Substitutions in a nanobody against the toxin RelE

The starting design is a nanobody (VHH) modelled against RelE, an addiction module toxin from Hyphomicrobiales. All structures and binding effects described here are computed predictions, and none is an experimental result.

Target sequence: MVALHRTRRFDKRVAALGSEERTRALKSLKQFLADPRHPSLHFEKLSGSDYRTIRVDMNFRIVMLQNFDGSFDLIDVDSHSTIYNKYG

Starting design: EVQLVESGGGVVQPGGSLRLSCAASGSTRGVRALAWYRQAPGKQRELVALIKSDGSIDSADSVKGRFTISRVNAKDTVYLQMNSLRPEDTALYYCYMVKYEDLDKVKYWGQGTLVTVSS

Residues are numbered sequentially along each chain, without an antibody numbering scheme. The binder's V31, L34, I51, S53 and framework R71 gather around F68, in a target loop. In CDR1, R29 lies against the target's strand residues H5 and D73, while R32 touches its D50. In CDR2, D54 pairs with the target's R52. From CDR3, Y100 covers the target's D50, Y51 and L65, and K105 forms a salt bridge with D50. The binder's D102 and L103 reach the target's helical R9.

Each step makes substitutions in the parent, meaning the best design so far, and is judged against it.

Step 1. K52V+L103D changes a CDR2 lysine that sits near the target's like-charged K45 and a CDR3 leucine that rests on the target's R9 and Y87. The variant is a poorer predicted binder, and the parent stays. The model cannot place it reliably, so its contacts are unknown. Aspartate might seem a natural partner for R9, but it gives up nonpolar surface and adds a charge beside the binder's D102. That could be the cost, although K52V may also contribute.

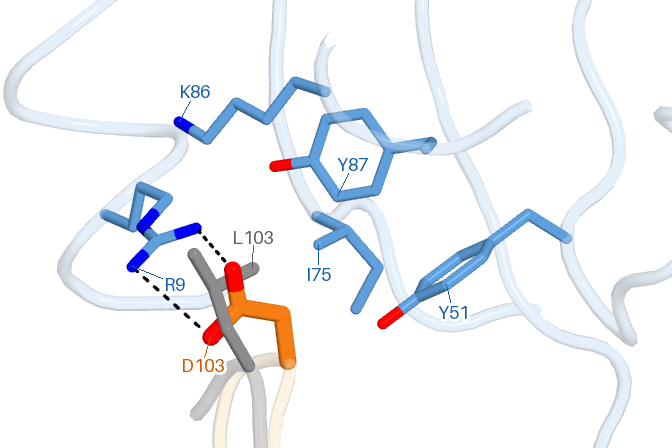
L103D near the target's R9, Y51 and Y87, with the old side chain in gray, the new one in orange and target residues in blue. In every panel, a dashed line is a polar contact in that particular model; only those that persist from model to model count as bonds in the text.

Step 2. V31A+L103I alters the CDR1 valine that touches the target's F68, along with the leucine on its R9 and Y87. The modelled interface improves, and both substitutions are carried forward. A31 still meets F68, while I103 keeps R9 and lets go of Y87. With no contact gained, a more comfortable fit of the smaller or reshaped side chains is a possible reason, but neither can be credited alone.

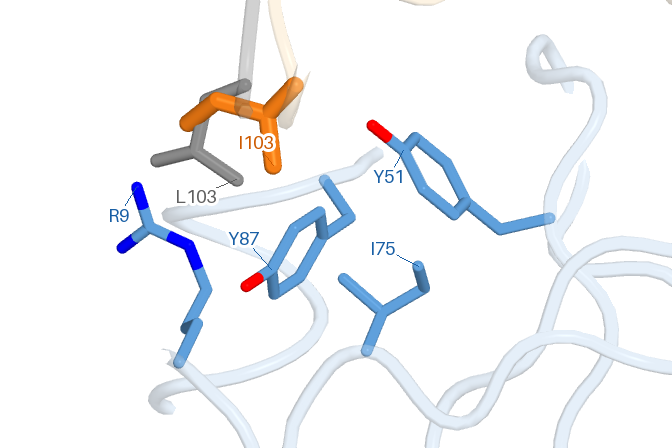
L103I with the target's R9, Y51, I75 and Y87.

Step 3. A31P+S53R replaces two binder residues that touch the target's F68. S53, in CDR2, also lies against the target's N67 and hydrogen-bonds to the backbone of Q66. The pair is predicted to be very harmful and is dropped. No dependable pose emerges. Proline may distort CDR1, or arginine may be too long for the space beside the target loop, and either could be enough.

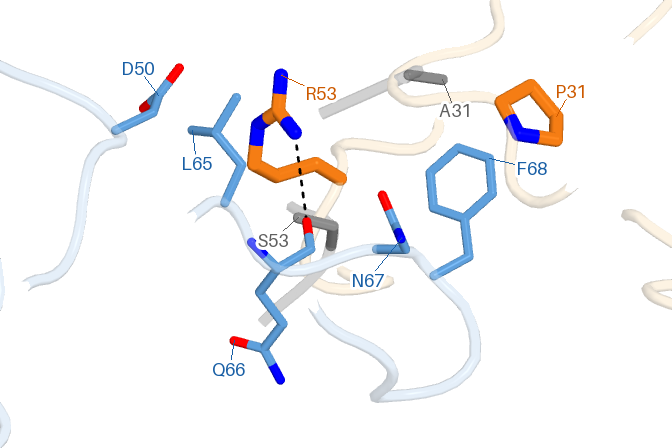
S53R and A31P beside the target's Q66, N67 and F68.

Step 4. G30L adds a side chain in CDR1, where glycine only grazes the target's N67. This is expected to reduce affinity, so the parent is kept. L30 merely brushes the target's N67 and D73. It probably brings hydrophobic bulk to a polar spot without finding useful packing.

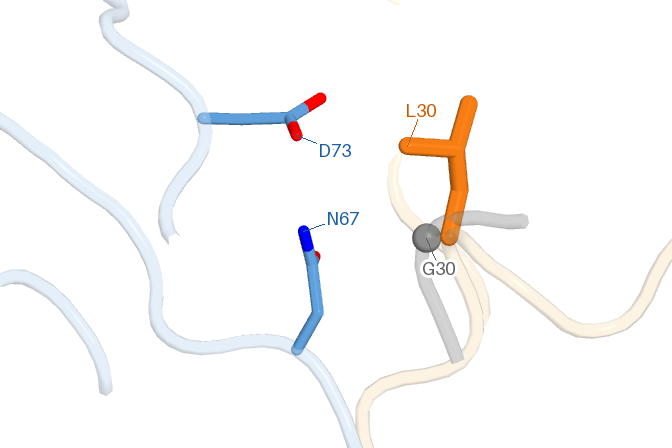
G30L next to the target's N67 and D73.

Step 5. D58N removes the charge from a CDR2 residue that has no lasting contact with the target. The substitution is predicted to be harmless but offers no advantage, and it is not adopted. N58 is just as detached, which likely explains the indifference.

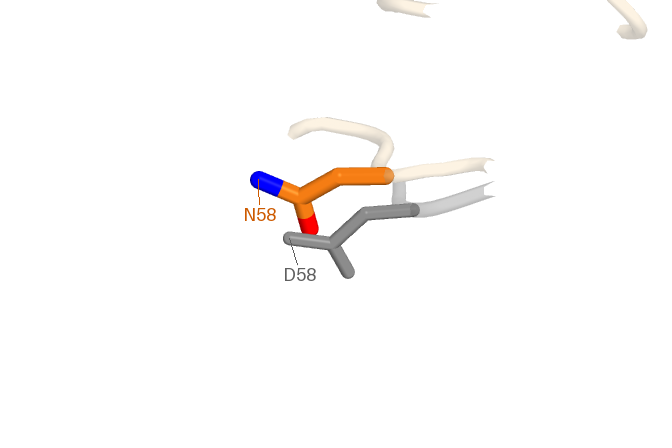
D58N, with no target residue close enough to be drawn.

Step 6. S53V exchanges the CDR2 serine that hydrogen-bonds to the target's Q66 backbone and touches N67 and F68. The result is a better predicted binder and becomes the parent. V53 gives up the hydrogen bond but packs against all of Q66, N67 and F68. Elsewhere, the binder's R29 gains contact with the target's N67, and the binder's N73 with the target's D69. The binder's K52 is no longer close to the target's K45, and the salt bridge from the binder's D54 to the target's R52 disappears. A compact nonpolar group seems to suit this loop better than a hydroxyl, though the wider rearrangement may share in the gain.

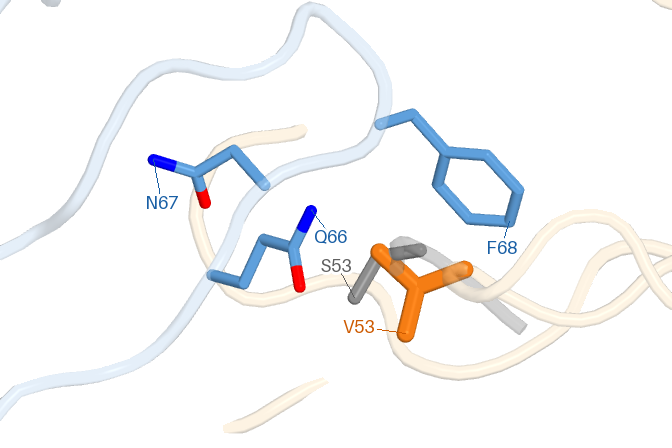
S53V against the target's Q66, N67 and F68.

Step 7. L34D puts a carboxylate in place of the CDR1 leucine that leans on the target's F68. The modelled interface deteriorates sharply, and leucine is retained. D34 makes no consistent target contact, and its neighbours shift. The binder's R29 leaves the target's H5 and N67, and a backbone hydrogen bond to N67 passes from the binder's G30 to A31. A31 also picks up the target's L65, and V53 its D50. The likely cause is the loss of a hydrophobic partner for F68, compounded by a charge that may unsettle CDR1.

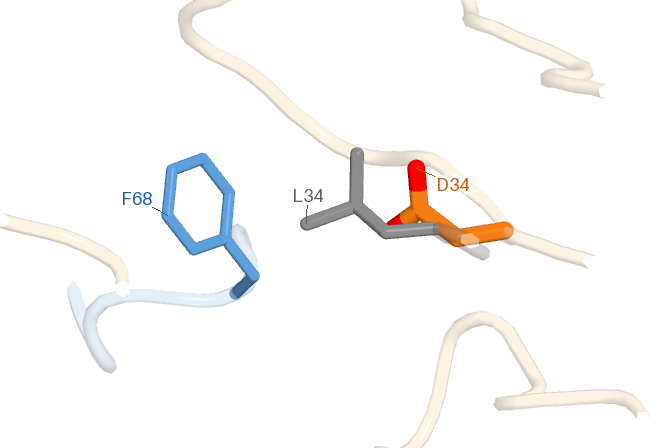
L34D facing the target's F68.

Step 8. R32Q changes a CDR1 arginine that, in this parent, lies on the target's D50 and L65 and hydrogen-bonds to the Q66 backbone. The substitution is expected to enhance affinity and is carried forward. Q32 makes the same contacts, so they do not explain the gain. The arginine had no salt bridge with D50, and a shorter, neutral side chain may do the same job at a lower cost in desolvation and flexibility.

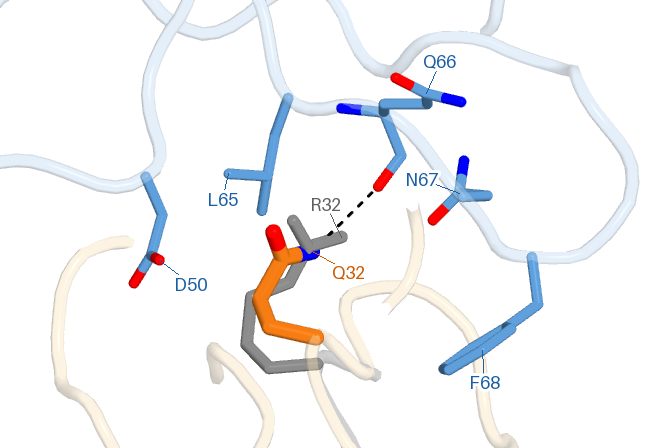
R32Q among the target's D50, L65 and Q66.

Step 9. G30R+L34I alters two CDR1 positions: the glycine whose backbone hydrogen-bonds to the target's N67, and the leucine on the target's F68. By the score the variant is about level with the parent, which remains in place. R30 keeps the backbone bond, packs on the target's L65 and D73, and forms a salt bridge with D73. I34 still touches F68, but the binder's Q32 loses L65. Gains and losses may cancel. Position 30 can evidently hold a large residue in this setting, so size alone is unlikely to explain the leucine result in step 4.

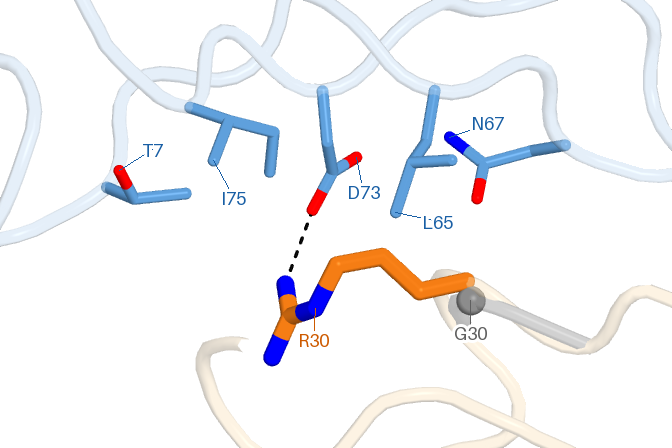
G30R with the target's L65, N67 and D73.

Step 10. A33L+I103W enlarges a CDR1 alanine that hardly reaches the target's F68 and the CDR3 isoleucine on the target's R9. The variant is inferior by the score and is set aside. L33 stays at the margin of F68. W103 spans the target's R9 and Y87, but the salt bridge between the binder's D102 and R9 is lost. The indole may disturb that pairing, although crowding by L33 cannot be excluded.

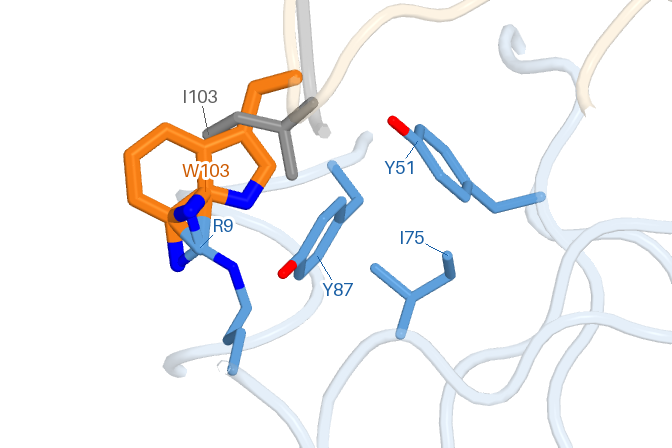
I103W near the target's R9, Y51 and Y87.

Step 11. K52R swaps one positive side chain for another in CDR2, where the lysine now only skims the target's F68. Predicted binding is essentially unchanged, and lysine stays. The arginine is equally peripheral, so the result is consistent with a conservative change at the rim of the interface.

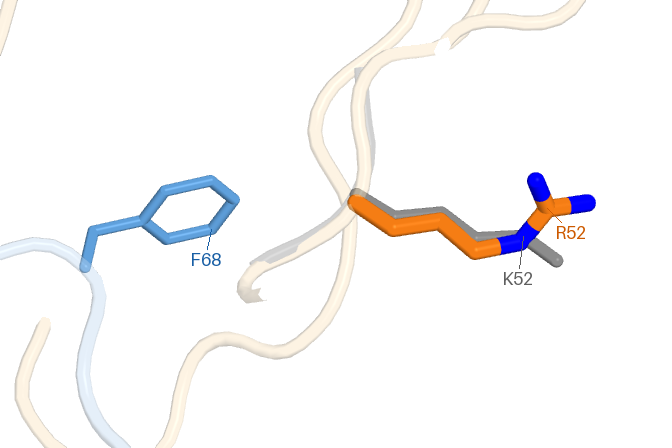
K52R near the target's F68.

Step 12. R29L replaces the CDR1 arginine that rests on the target's H5 and forms a salt bridge with its D73. The variant is a much poorer predicted binder and is not kept. The model finds no convincing placement for it. Leucine offers nonpolar surface but cannot pair with D73, which suggests that the arginine's charge and reach help to position the binder.

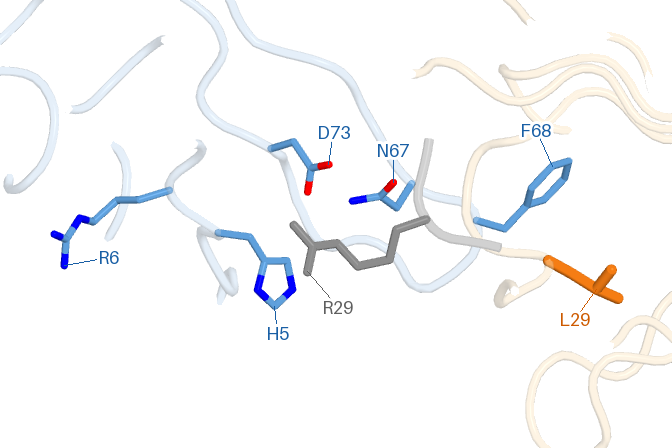
R29L, with the variant laid onto the parent's pose, near the target's H5, N67 and D73.

Step 13. Y100E changes the CDR3 tyrosine that hydrogen-bonds to the target's D50 and covers D50, Y51 and L65. Affinity is expected to fall steeply, so the parent stands. E100 touches Y51 and L65 and hydrogen-bonds to Y51, but it brings a negative charge close to D50. Repulsion and the loss of the broad aromatic ring probably both count against it.

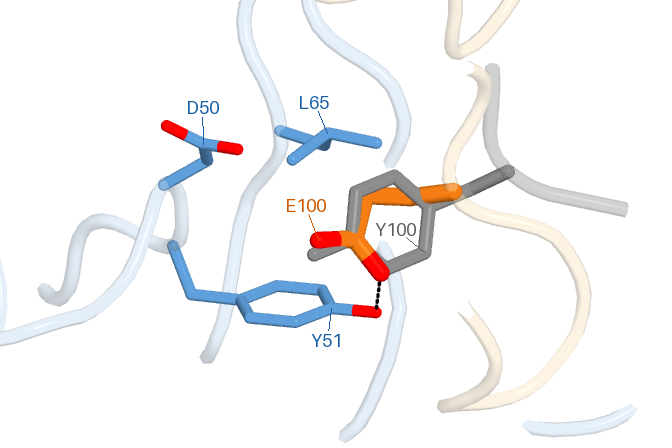
Y100E with the target's D50, Y51 and L65.

Step 14. V53H+Y100H puts histidine in place of both the valine on the target's Q66, N67 and F68 and the tyrosine on its D50, Y51 and L65. The pair is far inferior by the score and is discarded. H53 keeps Q66 and F68 but loses N67. H100 retains the tyrosine's contacts and adds a hydrogen bond to Y51, so the contacts say little about a drop this large. A polar imidazole may fit either site less well, and the two effects cannot be separated.

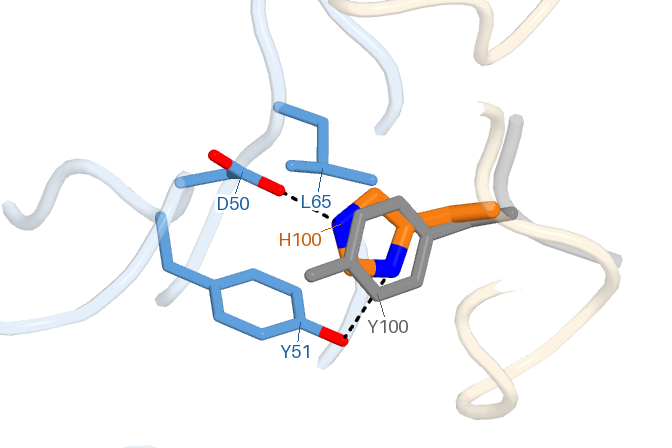
Y100H beside the target's D50, Y51 and L65.

Step 15. L34I+Y100N reshapes the leucine on the target's F68 and shortens the tyrosine over its D50, Y51 and L65. The modelled interface deteriorates badly, and neither substitution is adopted. I34 still meets F68. N100 keeps a hydrogen bond to D50 but packs only against L65. The backbone of the binder's D102 gains a hydrogen bond to the target's Y51, while I103 comes off the target's R9. Since L34I was part of a neutral pair in step 9, the missing tyrosine ring is the likelier cause.

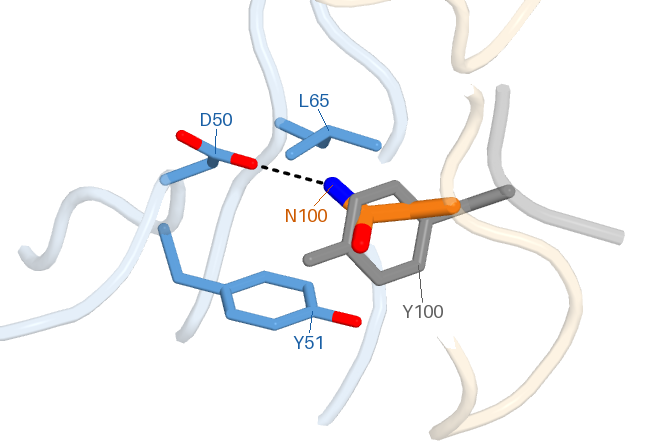
Y100N with the target's D50, Y51 and L65.

Step 16. R29V places a short, branched residue where the CDR1 arginine meets the target's H5 and pairs with D73. This is predicted to be severely harmful, and the parent is unchanged. As with leucine, the pose is uncertain. Both results point to a need for arginine's length or charge, without showing which matters more.

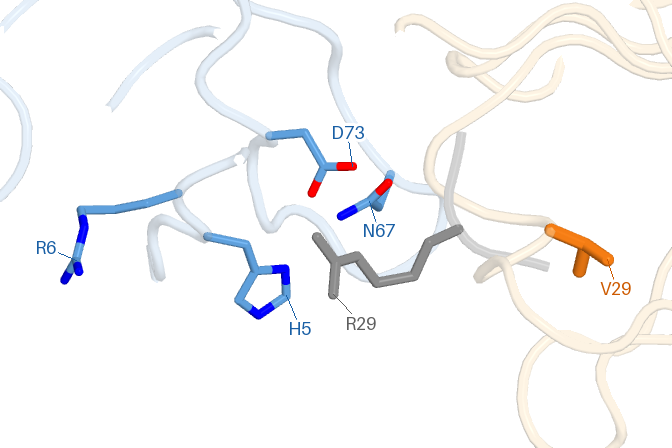
R29V near the target's H5, N67 and D73.

The best design overall is the one reached in step 8, which carries V31A+R32Q+S53V+L103I. It is a far better predicted binder than the starting design, and its interface is modelled with confidence.

Final design: EVQLVESGGGVVQPGGSLRLSCAASGSTRGAQALAWYRQAPGKQRELVALIKVDGSIDSADSVKGRFTISRVNAKDTVYLQMNSLRPEDTALYYCYMVKYEDIDKVKYWGQGTLVTVSS

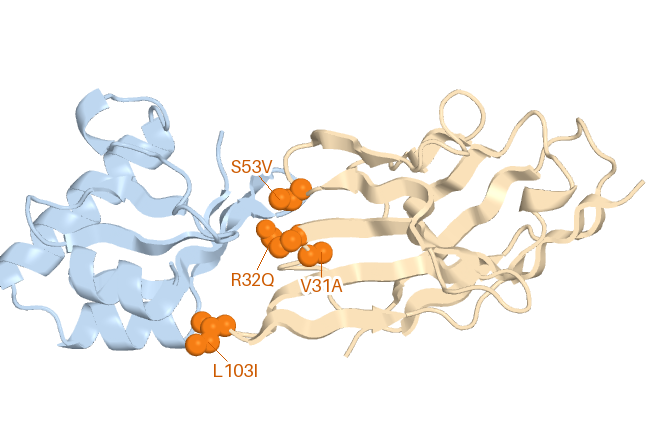
The final complex, with the target in pale blue, the binder in pale orange and the side chains that differ from the start as orange spheres.

The predictions favor a binder that surrounds the target's F68 with compact nonpolar side chains, here A31, L34 and V53, backed by framework R71. The adjoining target residues take hydrogen bonds: the Q66 backbone from Q32, where glutamine is preferred to arginine, and N67 from the backbone of G30. On either side, the models favor arginine at binder position 29 for the target's H5 and D73, and tyrosine at 100 for its D50, Y51 and L65. The final model also pairs the binder's K105 with the target's D50 and D102 with its R9, though neither was varied. A medium aliphatic residue at 103 appears to suit R9, with no need to reach Y87.

The predictions argue against aliphatic replacements at binder position 29, leucine at 30, an acid at 34, and acidic or smaller polar residues at 100. Proline at 31, valine at 52, leucine at 33, arginine or histidine at 53, and aspartate or tryptophan at 103 also warrant caution, though each appeared only in an unfavorable pair. Conservative changes at 52 and 58 make little computed difference. Extra hydrogen bonds or salt bridges do not by themselves signal stronger predicted binding, so the models favor keeping the packing around F68 and the binder's R29 and Y100 intact.